Side-chain substitutions in a minibinder against a pentapeptide repeat protein

The starting design was a 64-residue minibinder, modelled against a pentapeptide repeat-containing protein from Cyanophyceae. Every structure and every effect on binding described here came from computer prediction, and none was measured.

Target sequence: MAKFSNEELLAAYAAGERDFRGSDLTGLSLFDTNLSDADFSDSDLENAYLPYCQLNRIQATATNLRHSELGDAQLYQANLAAADLEGANLVRTNLRSANLERANLQGANLQGADLRYANLRQANLQGANLQQANLEQADLTAAQVQRCNFFRATGVDLSAAVCDRTTVYPDGYFYP

Starting design: MSNKLKYRKVMLKKALEAKKNGISFFNEKEPFDDSDLDYILQPIKKVGEPLDPEEEELLRQLKE

The binder lay across a series of target loops. Its first helix used N3, K4, K6, Y7 and V10 to cover a largely aromatic patch around the target's F31, Y49, P51 and Y52, with hydrogen bonds to the target's S29 and D72. A binder loop carrying S24, F25, F26, E30 and D33 met the target's V91, R92, Q111, G112, Q132 and R152. From the binder's second helix, Y39 also reached the target's V91. Each variant was made from the best design so far, called the reference, and compared with it.

Variant 1. The substitutions were K to E at position 4 and F to Y at position 25. K4 had rested against the target's Y49, while F25 had leaned on the target's R92 and hydrogen-bonded to it through the binder's backbone. Predicted binding stayed about where it was, and the reference was kept. E4 and Y25 made the same contacts as their predecessors. Elsewhere, the binder's N27 came against the target's Q132, and the binder's E30 lost its hydrogen bond to that residue. Lysine and glutamate both have a hydrocarbon stretch that can lie on a ring, which may explain why reversing the charge mattered little.

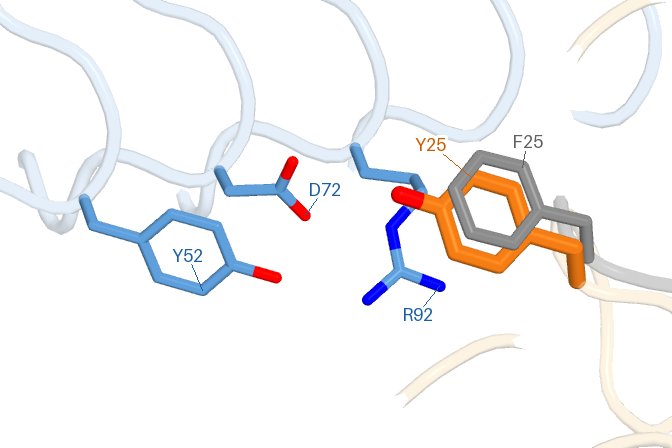
F to Y at position 25 is shown with the old side chain in gray, the new one in orange and the target's Y52, D72 and R92 in blue. Only one of the repeated predictions is pictured each time, with dashes for its possible hydrogen bonds; only those that persist from model to model count as bonds in the text.

Variant 2. This variant combined F to N at position 26 with N to Q at position 27. F26 had nestled among the target's V91, R92, Q111, G112 and Q132, whereas N27 had only grazed the target's Q132 and R152. The predicted consequence was much worse binding. The variant could not be placed reliably on the target, so its contacts were unknown. Exchanging a well-surrounded ring for a small polar amide seemed the likelier cause, although the substitutions were not separated.

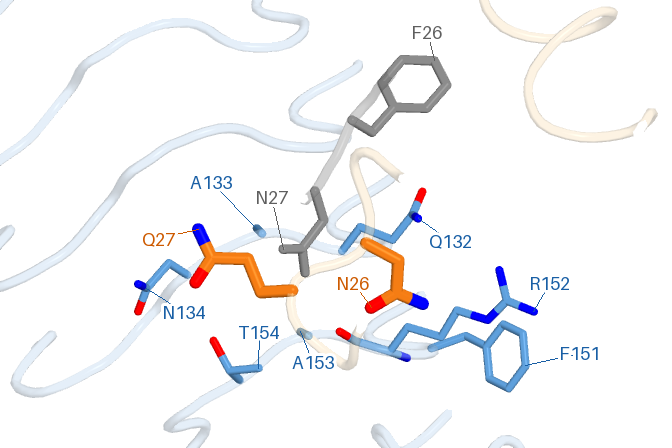
F to N at position 26 and N to Q at position 27 are laid onto the earlier design's pose, near target residues including Q132, R152 and T154.

Variant 3. Here N to I at position 3 accompanied F to N at position 26. N3 had hydrogen-bonded to the side chain and backbone of the target's S29 and touched its F31 and Y49, and F26 had occupied the site between the target's V91 and Q132. The pair rendered the binder far less sticky in the prediction, and no dependable pose emerged. Isoleucine has no side-chain group for hydrogen bonding and asparagine cannot cover what a phenyl ring covers, so either change could have been responsible.

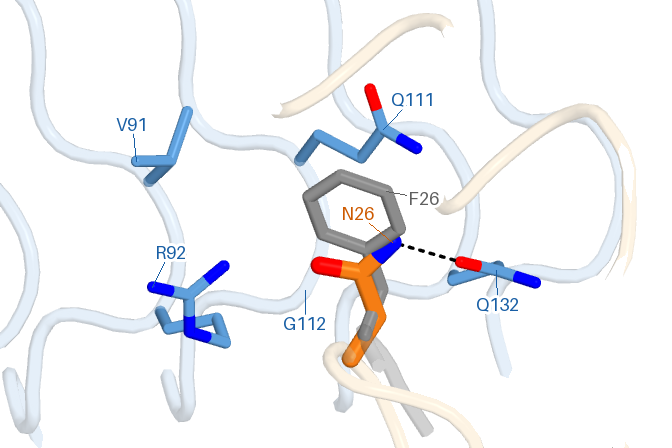
F to N at position 26 is shown with the target's V91, R92, Q111, G112 and Q132.

Variant 4. The first helix received N to F at position 3 and Y to V at position 7. N3 had bonded to the target's S29, while Y7 had lain against the target's F31, P51, Y52 and G71 and hydrogen-bonded to its D72. What happened to predicted binding was a steep fall, with the binder's position left uncertain. Both new side chains were purely hydrophobic, and the helix had probably lost the polar contacts that held it in register.

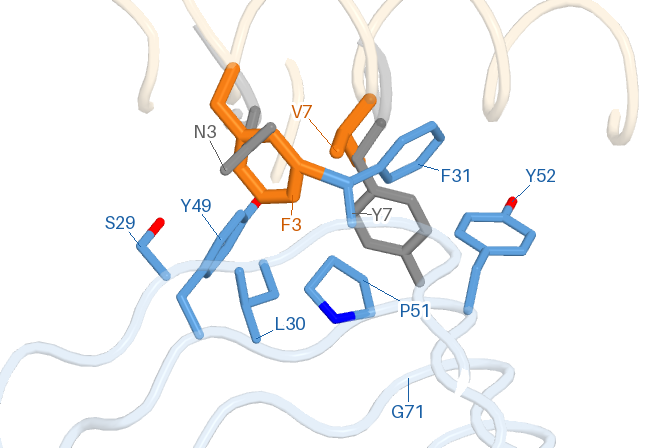
N to F at position 3 and Y to V at position 7 are shown with target residues including S29, F31, Y49, P51 and Y52.

Variant 5. The changes were V to L at position 10 and F to Y at position 25. V10 had touched the target's F31 and Y52, and F25 its R92. Following these substitutions, the target was predicted to be bound better, and this variant became the reference. L10 and Y25 kept the same partners, while the binder's E30 again lost its hydrogen bond to the target's Q132. Leucine reaches farther than valine and is more at home in a helix, so it may have fitted the aromatic patch better. Y25 had brought no evident gain in variant 1, which pointed toward L10 without isolating it.

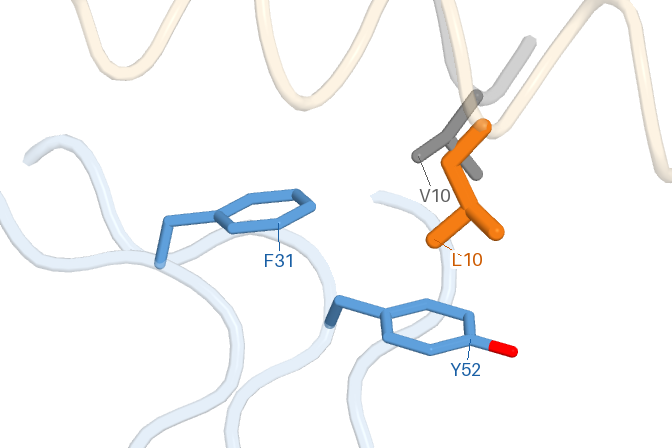
V to L at position 10 is shown with the target's F31 and Y52.

Variant 6. This variant carried N to M at position 3 and K to W at position 4. In the reference, N3 bonded to the target's S29 and touched its L30, F31 and Y49, and K4 also touched that Y49. Computed binding went down sharply, and no trustworthy arrangement of the complex was found. Methionine could not be expected to replace the amide's hydrogen bonds, though the bulk of tryptophan might also have interfered.

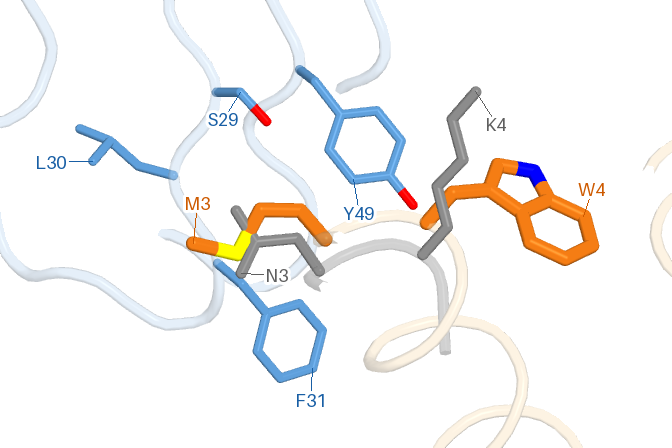
N to M at position 3 and K to W at position 4 are shown with the target's S29, L30, F31 and Y49.

Variant 7. The loop received Y to F at position 25 and N to G at position 27. Y25 had lain against the target's R92, and N27, in this reference, had touched the target's Q132 and hydrogen-bonded to its backbone. For this pair, modelled binding worsened greatly, and the binder found no reliable placement. Because the starting design had docked with F25, suspicion fell mainly on glycine, which removes the amide side chain and can make a loop more flexible.

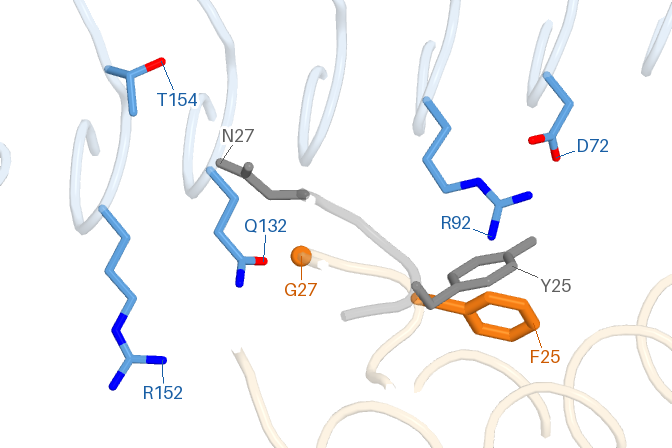
Y to F at position 25 and N to G at position 27 are shown with target residues including R92, Q132 and R152.

Variant 8. The substitutions were L to D at position 10 and Y to F at position 39. L10 had sat against the target's F31 and Y52, and Y39 against its V91. They left the binder less sticky in the model, so the reference stood. D10 touched and hydrogen-bonded to the target's Y52 but no longer reached its F31, while F39 still met its V91. A new hydrogen bond may have been poor compensation for putting a charge on an aromatic patch, although the missing hydroxyl at position 39 could also have contributed.

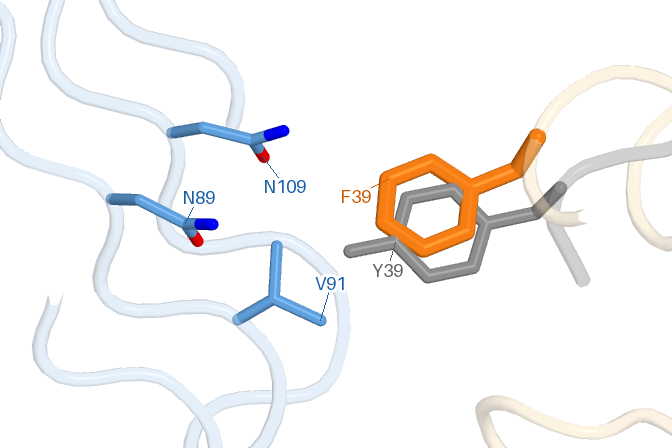
Y to F at position 39 is shown with the target's N89, V91 and N109.

Variant 9. Here N to Q at position 3 was paired with Y to F at position 25. N3 had bonded to the target's S29, and Y25 had rested on its R92. Predicted binding dropped a long way, and the pose was too uncertain to read. Glutamine keeps the amide but holds it one carbon farther out, so the site may need asparagine's exact reach. The return to F25 could not be cleared, since it was also present in variant 7.

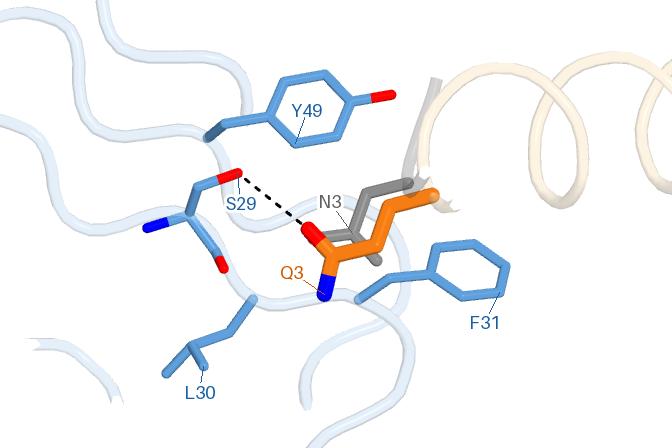
N to Q at position 3 is shown with the target's S29, L30, F31 and Y49.

Variant 10. This variant joined F to L at position 26 with E to S at position 30. F26 had contacted the target's V91, R92, Q111 and Q132, while E30 had only brushed its Q132 and R152. After these changes, the target was expected to be bound far worse than by the reference, and no credible pose was obtained. With E30 contributing so little contact, the likelier explanation was that leucine, though hydrophobic, could not stand in for a broad, flat ring.

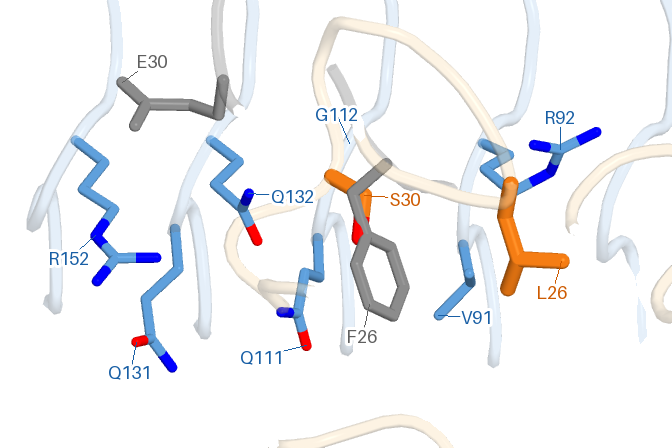
F to L at position 26 and E to S at position 30 are laid onto the earlier design's pose, near target residues including V91, R92, Q132 and R152.

Variant 11. The only substitution was Y to V at position 7. Y7 had lain against the target's F31, P51 and D72, with a hydrogen bond to the last. Predicted binding went down by a large margin. V7 touched the target's F31, Y49, P51 and Y52, and the binder's K14 came against that Y52, but the link to the target's D72 was gone. Valine thus found neighbours, yet apparently could not replace a long aromatic side chain ending in a hydroxyl. This substitution alone might have accounted for variant 4.

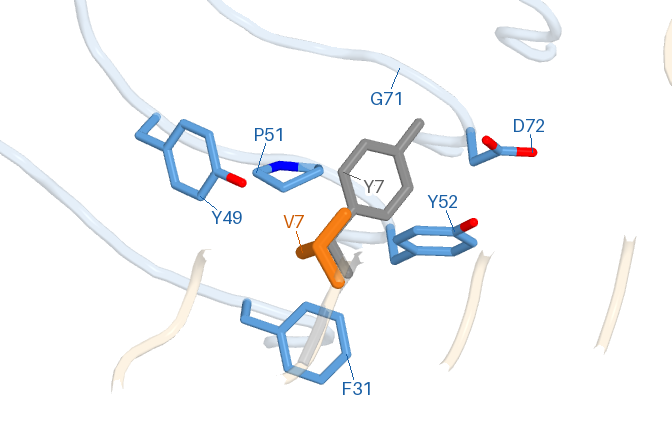
Y to V at position 7 is shown with the target's F31, Y49, P51, Y52, G71 and D72.

Variant 12. The changes were K to E at position 4 and E to N at position 30. K4 had touched the target's Y49, and E30 had been at the margin of its Q132 and R152. With this pair, computed binding improved, and the variant became the reference. E4 stayed on the target's Y49. N30 settled against the target's Q132 and R152, hydrogen-bonding to Q132 and to the backbone of R152, and the binder's K29 gained contact with the target's T154. A short amide that both donates and accepts hydrogen bonds seemed to suit this spot. E4 had shown no benefit in variant 1, making N30 the more plausible contributor, though it was not tried alone.

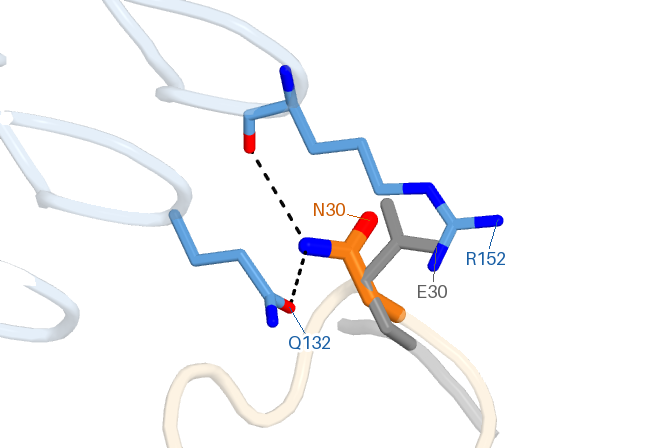
E to N at position 30 is shown with the target's Q132 and R152.

Variant 13. This variant had just P to A at position 43, in the second helix, where the proline had made no lasting contact with the target. The substitution made the binder stickier in the prediction and was carried into a new reference. A43 stayed clear of the target too, but the binder's K46 formed a salt bridge with the target's E69. Proline disrupts helical hydrogen bonding and alanine favors it, so a more regular helix may have brought K46 into position.

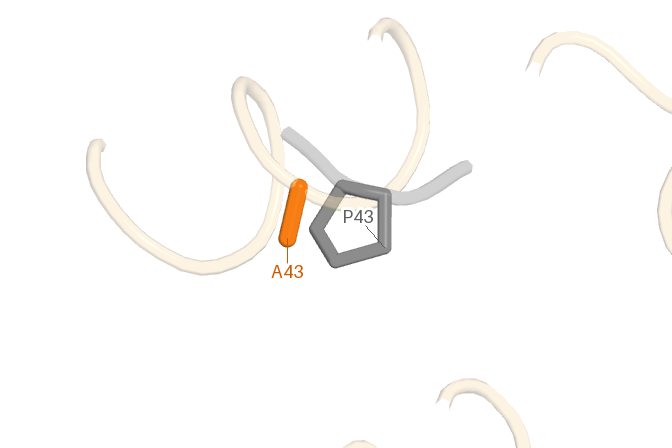
P to A at position 43 is shown, with no target residue close enough to be drawn.

Variant 14. The single change was K to R at position 14, where the lysine had made only glancing contact with the target's Y52 and R92. Modelled binding stayed roughly level, and the reference was retained. R14 brought its positive charge close to the target's R92, and the binder's Y25 lost a hydrogen bond to that arginine. Both changes looked unfavorable, so the contacts did not explain the lack of a penalty.

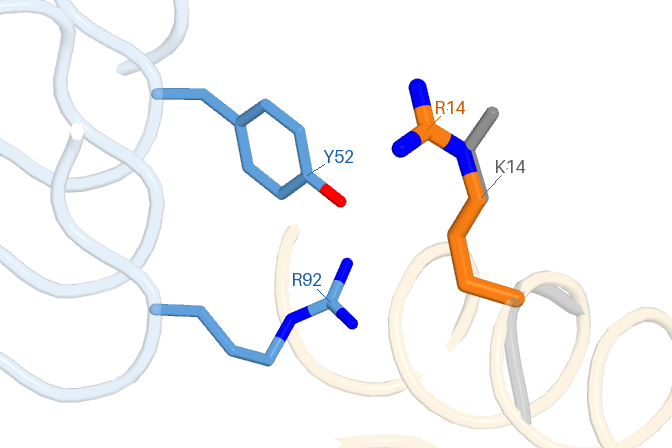
K to R at position 14 is shown with the target's Y52 and R92.

Variant 15. The substitutions were F to I at position 26 and Y to F at position 39. F26 had fitted among the target's V91, R92, Q111, G112 and Q132, and Y39 had touched its V91. Following them, the target was predicted to be bound worse than by the reference. F39 kept its contact, but I26 reached only the target's Q111 and Q132. The binder's S24 lost its hydrogen bond to the target's Q132, N27 its packing on that residue, and N30 its packing on the target's R152. This suggested that the ring at position 26 helped seat the whole loop, although F39, also present in variant 8, may have shared the blame.

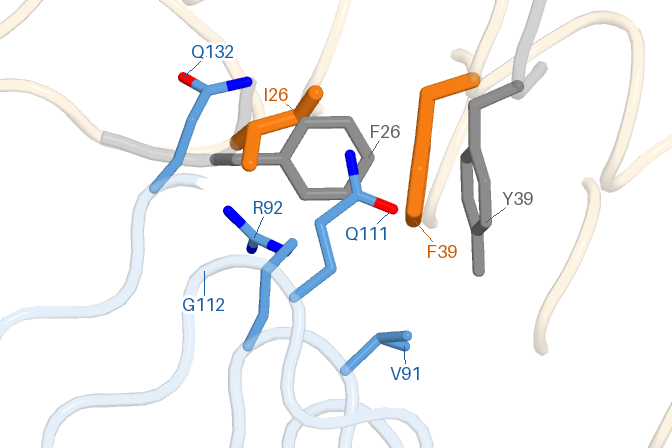
F to I at position 26 and Y to F at position 39 are shown with the target's V91, R92, Q111, G112 and Q132.

Variant 16. This variant carried E to K at position 4 and Y to W at position 25. E4 had touched the target's Y49, while Y25 lay against the target's R92 and by now hydrogen-bonded to it through both backbone and side chain. Predicted binding stayed about the same, and neither change was adopted. K4 still met the target's Y49. W25 kept the packing and the backbone bond to the target's R92 but lost the side-chain bond, and the binder's Y39 gained a hydrogen bond to the target's N89. A larger ring apparently served about as well against the arginine.

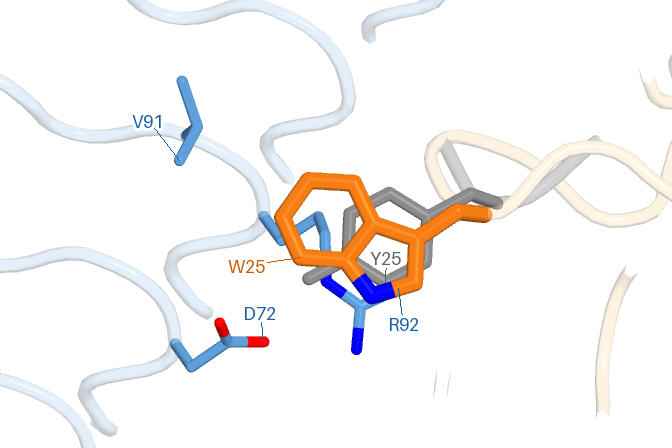
Y to W at position 25 is shown with the target's D72, V91 and R92.

The best design overall was variant 13, which carried E4, L10, Y25, N30 and A43 in place of the starting residues. It was predicted to bind far better than the starting design, and its interface was modelled with confidence.

Final design: MSNELKYRKLMLKKALEAKKNGISYFNEKNPFDDSDLDYILQAIKKVGEPLDPEEEELLRQLKE

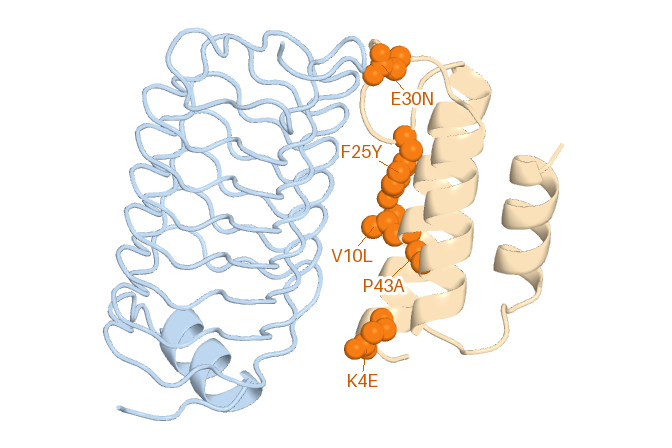
The whole final complex is shown with the target in pale blue, the binder in pale orange and the side chains that differ from the start as orange spheres.

On the first helix, the predictions favored a short amide, N3, beside the target's S29, and a tyrosine, Y7, spanning the target's aromatic patch to reach its D72. Position 10 did best with leucine against the target's Y52, while position 4 accepted either lysine or glutamate.

In the binder's loop, they favored F26 between the target's V91 and Q132, an aromatic residue at position 25 against the target's R92, and asparagines at positions 27 and 30 for hydrogen bonds around the target's Q132 and R152. The binder's S24 and D33 also bonded to that pair but were never varied. On the second helix, the predictions favored keeping Y39 and placing alanine at position 43, with K46 meeting the target's E69.

The predictions argued against replacing N3, shrinking Y7 or F26, putting a negative charge at position 10 or glycine at position 27, and keeping proline at position 43. Of these, only the lessons at positions 7 and 43 rested on single substitutions, and the others were inferred from pairs.